Scientist: The target is 30S ribosomal protein S15 from the Bacillus cereus group.

Target sequence: MGFRNRILPHHEQEANQLLHLLNYSVKKQVLSLQVKNREEYMKWLAKGIVARKQLLDLFKSKKEYDSFIKIRKDMKTNSLFKTEE

Starting minibinder: SLKEFIKETRDKLKELAKTKTDDELVQFIHDQFNELEEAIEEAKKEGVSEEEVFNALTGMMGIVPLLFLIIEKNERERKQ

In silico complex, binder last:
Amino acid sequence: MGFRNRILPHHEQEANQLLHLLNYSVKKQVLSLQVKNREEYMKWLAKGIVARKQLLDLFKSKKEYDSFIKIRKDMKTNSLFKTEE
Amino acid sequence: SLKEFIKETRDKLKELAKTKTDDELVQFIHDQFNELEEAIEEAKKEGVSEEEVFNALTGMMGIVPLLFLIIEKNERERKQ
Repeated sequence: MGFRNRILPHHEQEANQLLHLLNYSVKKQVLSLQVKNREEYMKWLAKGIVARKQLLDLFKSKKEYDSFIKIRKDMKTNSLFKTEE
Repeated sequence: SLKEFIKETRDKLKELAKTKTDDELVQFIHDQFNELEEAIEEAKKEGVSEEEVFNALTGMMGIVPLLFLIIEKNERERKQ
């Protein structure tokens, strides 16, 4: 199962890679705390924040596309009425 | 729900911090993350939304910095 209904189809591979990176970054943060490595912890925290932001951008792209399609569909309906009348 | 799992994990971490060592707290969070990973894999098989998975992982990203701060505070207090 991919990112159906929340990600544009051509973004699905990128979204899966980002979600894996997010998961991996959290794992690396926990491991860094186990070995008491603050520098490594901060590095992976930053990588996780970036991955989160990029995923949010992909979700936004889907929402914007859906809104655009709805608007274009509404415009076609209005155009059909004007043409027939 | 994964949202409730995250809330319970955060609350339990704060409770355990009163009596457990830093190593025990890290192990607790490590175990909770492993449980979350397993729950996510099961949910993917059942068609869980990508947003729910994303929210759960970002929830853990909120808890891990809290653990870091608890450890930092405990280390400072032991040196006093």

All structures and binding effects here are computed, not measured.

What happens when the binder takes isoleucine 29 to tryptophan?

Colleague: That swap is predicted to destabilize the complex greatly. Ile29, in the binder's second helix, only grazes target Val30, and with tryptophan no reliable binding arrangement emerges. The large ring may simply not fit.

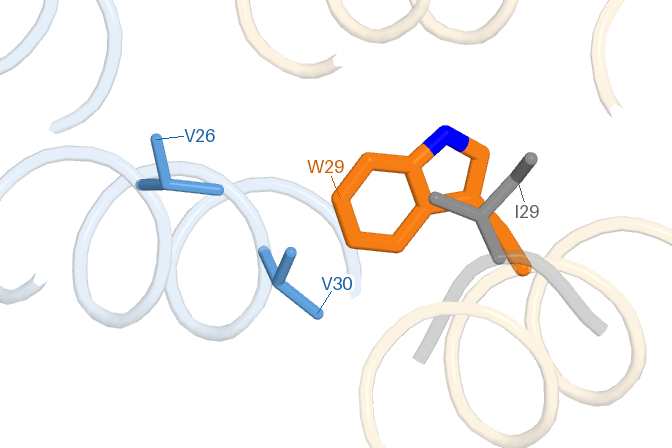
Isoleucine 29 to tryptophan near target Val26 and Val30, with the old side chain gray, the new one orange and target residues blue. In every panel, a dashed line is a polar contact in that particular model; the text follows the consensus of the predictions, so the two can differ.

Scientist: What about methionine 60 to arginine with glutamate 72 to aspartate?

Colleague: A large destabilization is predicted. In the binder's third helix, Met60 brushes target Val26 and Glu72 forms a salt bridge with target Arg38. The variant cannot be placed with confidence. Either a charge beside a hydrophobic surface or a shortened acid could be responsible.

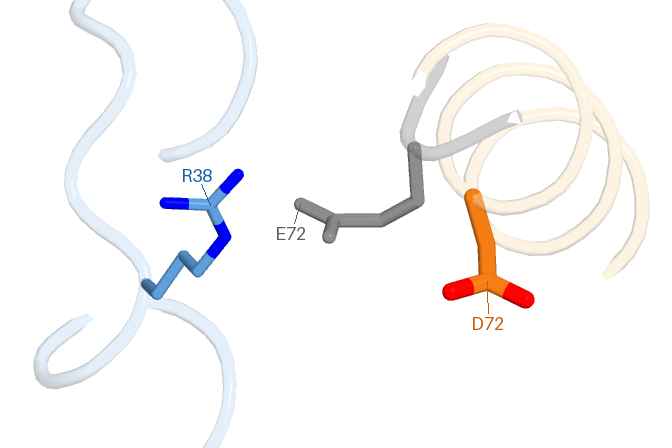
Glutamate 72 to aspartate beside target Arg38, with the variant overlaid on the baseline pose.

Scientist: And aspartate 23 to proline?

Colleague: It is predicted to destabilize the complex severely, leaving the binding geometry uncertain. Binder Asp23 pairs with target Lys36. Proline cannot supply that charge, and it may also disturb the second helix.

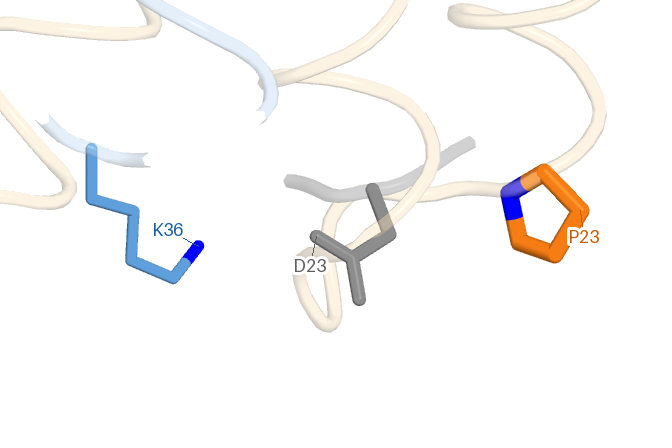
Aspartate 23 to proline beside target Lys36, superimposed on the baseline pose.

Scientist: How does a design with histidine 30 to phenylalanine and phenylalanine 54 to leucine fare?

Colleague: The pair is predicted to destabilize the complex. Binder Phe30 keeps histidine's contact with target Val30 and adds Leu31, while binder Thr58 gains a hydrogen bond to target Arg52. But Phe54, in the binder's third helix, nestles among target Leu22, Arg52, Leu55, Leu56 and Phe59, and leucine retains only Leu55 and Phe59. That loss plausibly outweighs the gains.

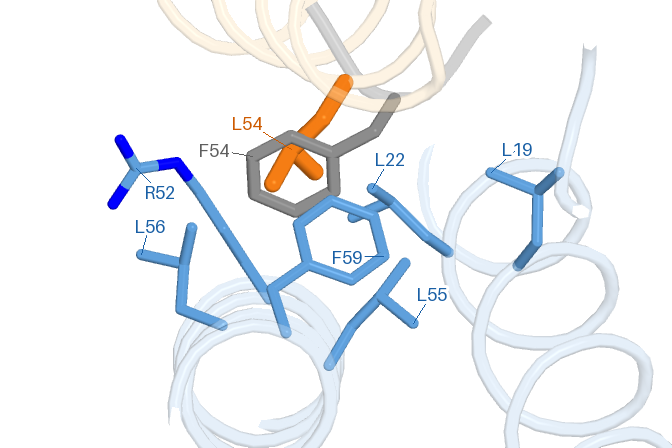
Phenylalanine 54 to leucine among target Leu22, Arg52, Leu55, Leu56 and Phe59.

Scientist: What does leucine 57 to histidine do?

Colleague: The complex is predicted to be strongly destabilized. Binder Leu57 lies against target Leu19, Leu22 and Asn23, whereas the histidine design has no dependable pose. A polar ring probably suits this largely oily patch poorly.

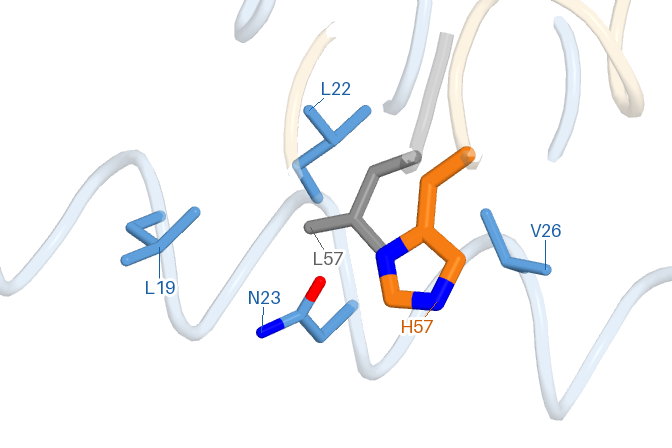
Leucine 57 to histidine with target Leu19, Leu22, Asn23 and Val26.

Scientist: Suppose the binder has valine 26 to isoleucine and valine 64 to serine.

Colleague: Together they are predicted to destabilize the complex by a wide margin. Binder residue 26 touches target Gln34 either way. Binder Val64 lightly contacts target Val26, Gln29, Val30, Leu33 and Tyr41, while serine hydrogen-bonds to Gln29 and Tyr41. Those bonds may not repay burying a hydroxyl in hydrophobic surroundings, though the isoleucine could also contribute.

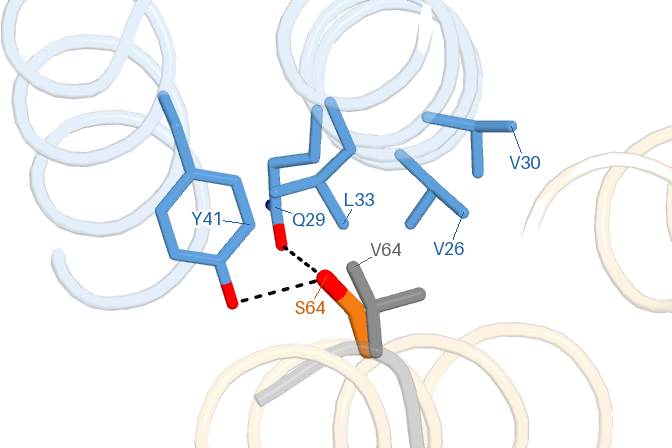
Valine 64 to serine among target Val26, Gln29, Val30, Leu33 and Tyr41.

Scientist: What comes of glutamate 37 to serine plus phenylalanine 54 to tryptophan?

Colleague: The prediction is a greatly destabilized complex. Binder Glu37 hydrogen-bonds to target Asn23 and pairs with Lys27, and serine does neither. Binder Trp54 keeps phenylalanine's partners and adds target Phe3, while binder Glu50 gains a salt bridge to target Arg4 but leaves Gly2. The lost polar links are a likely cost, although tryptophan may also crowd its site.

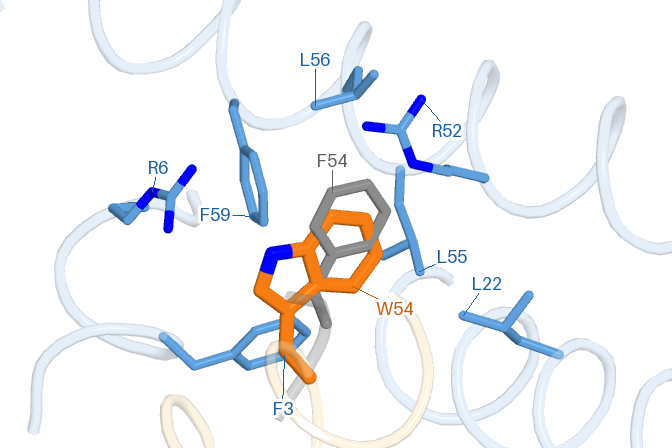
Phenylalanine 54 to tryptophan with target Phe3, Leu22, Arg52, Leu55, Leu56 and Phe59.

Scientist: And phenylalanine 33 to leucine?

Colleague: This swap is predicted to destabilize the complex sharply. From the binder's second helix, Phe33 covers target Asn23, Val26 and Lys27. Leucine touches Val26 and Val30 instead, which suggests that the broad ring spans this stretch of target helix better than a branched chain.

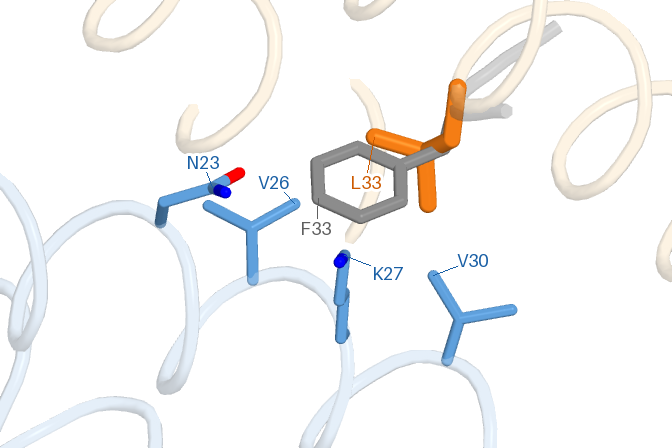
Phenylalanine 33 to leucine against target Asn23, Val26, Lys27 and Val30.

Scientist: What about glutamate 41 to lysine with threonine 58 to serine?

Colleague: These are predicted to stabilize the complex, and both enter the baseline. Binder residue 41 has no lasting target contact in either form. Binder Thr58 rests on target Arg52, whereas serine only skims Arg52 and Leu22, and binder Met61 now reaches target Val26. A smaller residue might let the helix settle, or the lysine might improve charge balance within the binder. Neither swap can be credited alone.

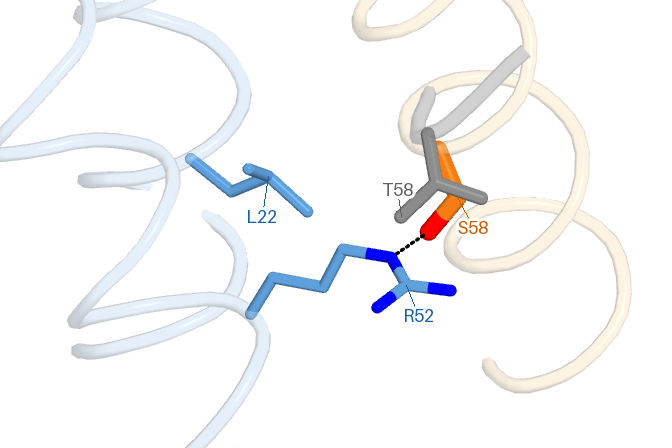
Threonine 58 to serine near target Leu22 and Arg52.

Scientist: From that baseline, what do phenylalanine 54 to serine and leucine 57 to phenylalanine give?

Colleague: They are predicted to destabilize the complex heavily, and no trustworthy pose results. Serine removes the binder's ring from the target's leucine-rich patch, while phenylalanine adds bulk near target Leu22 and Asn23. A ring one helical turn along apparently cannot substitute.

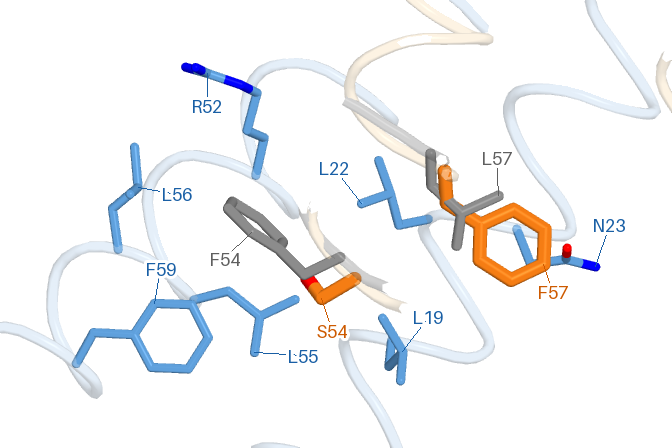
Phenylalanine 54 to serine and leucine 57 to phenylalanine, overlaid on the baseline pose near target Leu19, Leu22, Asn23, Leu55 and Phe59.

Scientist: How about lysine 44 to arginine?

Colleague: Stabilization is predicted, so Arg44 joins the baseline. Lys44, in the binder's second helix, makes no persistent target contact, while arginine just reaches target Leu19. Nearby, binder Gly47 gains a backbone hydrogen bond to target Arg4, binder Ser49 leans on that arginine, and the backbones of binder Glu50 and target Gly2 bond. Binder Glu72 loses some packing against target Arg38. The benefit may be mostly indirect, through the target's N-terminal loop.

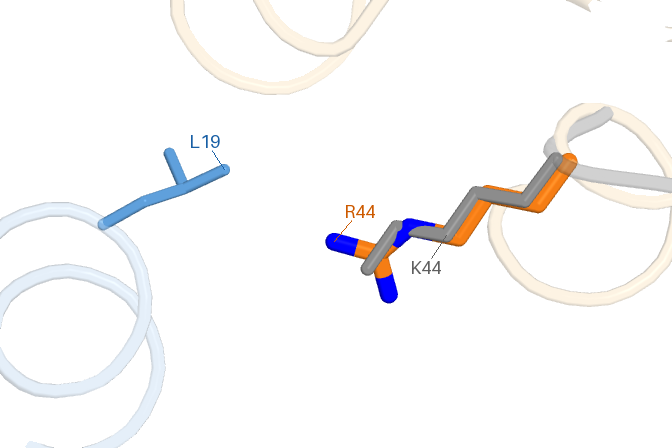
Lysine 44 to arginine near target Leu19.

Scientist: What if phenylalanine 33 to leucine and phenylalanine 54 to leucine come together?

Colleague: That design is predicted to destabilize the complex substantially. Binder Leu33 keeps target Val26 and Lys27 and adds Val30, but binder Leu54 gives up target Leu22, Arg52 and Leu56. The binder's loop also releases target Arg4, and binder Glu37 trades target Asn23 for Lys27. As with the earlier leucine designs, being hydrophobic seems insufficient without the right shape.

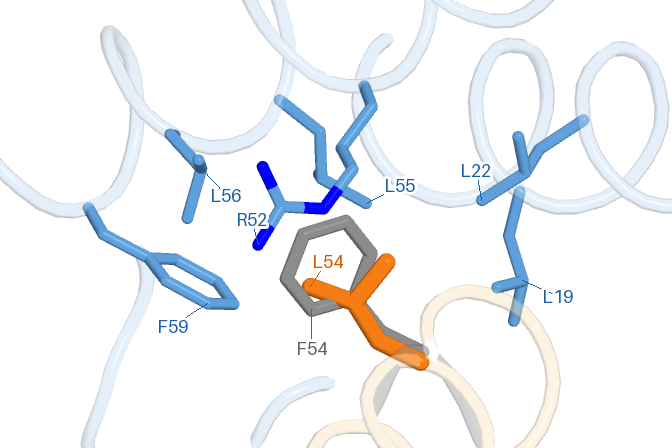
Phenylalanine 54 to leucine among target Leu19, Leu22, Arg52, Leu55, Leu56 and Phe59.

Scientist: And glutamate 50 to methionine with phenylalanine 68 to tyrosine?

Colleague: The complex is destabilized in the prediction. Binder Met50 keeps target Phe3 and finds Ile7, Ala15, Asn16 and Phe59, but loses Leu19 and the backbone bond to Gly2. Binder Phe68 sits against target Leu33, Arg38, Tyr41 and Met42. With tyrosine, the Met42 contact disappears, as does binder Glu72's salt bridge to target Arg38. Either end of the third helix could account for the cost.

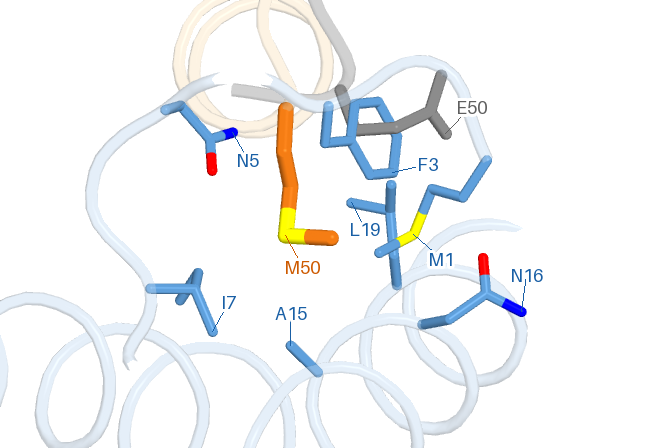
Glutamate 50 to methionine with target Phe3, Ile7, Ala15, Asn16 and Leu19.

Scientist: What does arginine 44 to leucine do?

Colleague: It is predicted to destabilize the complex. Leucine lacks arginine's light touch on target Leu19, and binder Phe54 loses that partner too, although binder Glu50 gains a hydrogen bond to the backbone of target Gly2. Since lysine also does less well here, arginine's reach or its guanidinium group may matter more than charge alone.

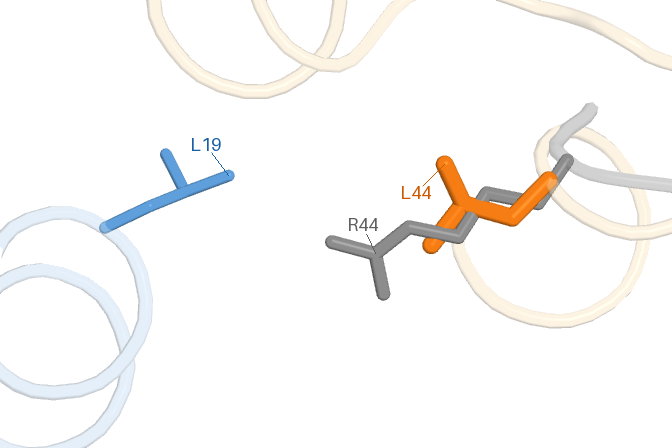
Arginine 44 to leucine near target Leu19.

Scientist: What about glutamate 50 to methionine by itself?

Colleague: Alone, it is also predicted to destabilize the complex. Binder Glu50 contacts target Gly2, Phe3 and Leu19, while methionine holds only Phe3, and binder Phe54 slips off target Leu19. The lost bond to Gly2 is between backbones, so glutamate presumably helps by positioning the target's loop.

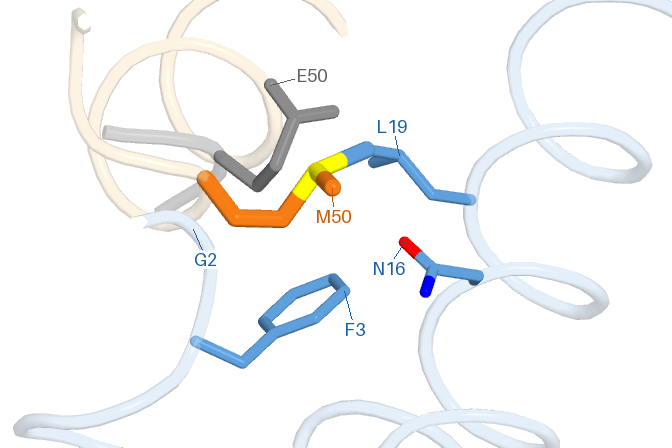
Glutamate 50 to methionine with target Gly2, Phe3, Asn16 and Leu19.

Scientist: How does methionine 61 to leucine fare?

Colleague: Destabilization is the predicted result. Binder Met61 fits among target Leu22, Val26, Gly48 and Ile49. Leucine exchanges Leu22 for Arg52, and binder Met60 and Val64 lose their hold on target Val26 and Val30, respectively. A flexible, unbranched chain probably fits this space more comfortably.

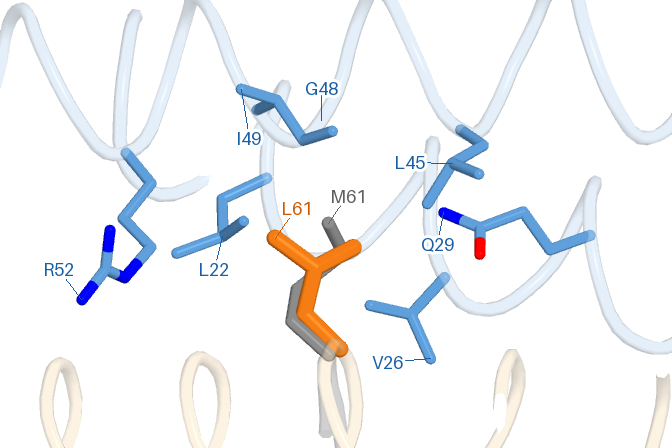
Methionine 61 to leucine among target Leu22, Val26, Gly48, Ile49 and Arg52.

Scientist: And glutamate 35 to lysine?

Colleague: Predicted stability is essentially unchanged, so the baseline keeps Glu35. Neither side chain at this position in the binder's second helix engages the target consistently, which may be why the charge reversal is tolerated.

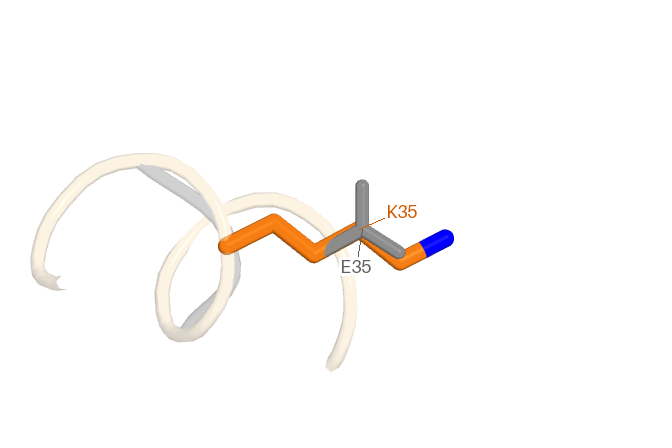
Glutamate 35 to lysine, with no target residue close enough to draw.

Scientist: Which design is best overall?

Colleague: The one carrying glutamate 41 to lysine, lysine 44 to arginine and threonine 58 to serine. Together these are predicted to stabilize the complex greatly relative to the start, and the interface is modelled with confidence.

Its sequence: SLKEFIKETRDKLKELAKTKTDDELVQFIHDQFNELEEAIKEARKEGVSEEEVFNALSGMMGIVPLLFLIIEKNERERKQ

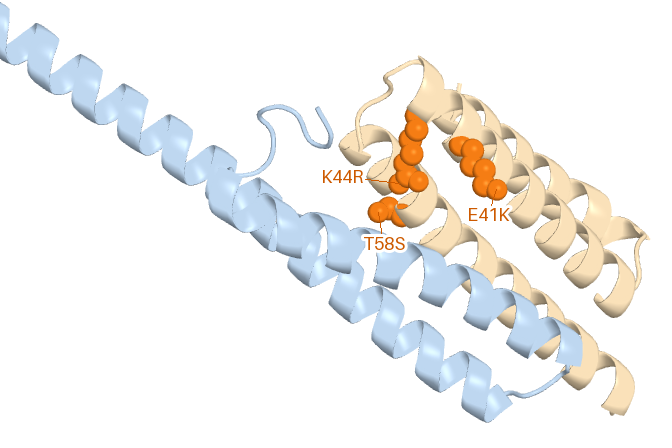
The whole final complex, with the target pale blue, the binder pale orange and the side chains that differ from the start as orange spheres.

Scientist: So what does this target want from a binder?

Colleague: The predictions favor a closely fitted hydrophobic face. On the binder, that means aromatic Phe33 over target Val26 and Lys27, Leu57 against target Leu22, and flexible Met61 beside target Gly48 and Ile49. They also favor binder Phe54 in the patch around target Leu55 and Phe59, small nonpolar Val64 by target Val30, and Phe68 by target Tyr41 and Met42, though that evidence comes only from paired swaps.

Around this core, they favor polar partners: binder Asp23 for target Lys36, binder Glu37 for target Asn23, and binder Glu72 for target Arg38, the latter two again judged from paired swaps. Near the target's N-terminal loop and Leu19, they favor binder Glu50 and Arg44. Binder Lys41 and Ser58 are supported as a pair.

The predictions argue against shrinking the binder's interface rings, putting polar or charged groups on its hydrophobic face, or placing tryptophan at 29 or proline at 23. New contacts alone are a poor guide, since several designs gain them and are still predicted to destabilize the complex.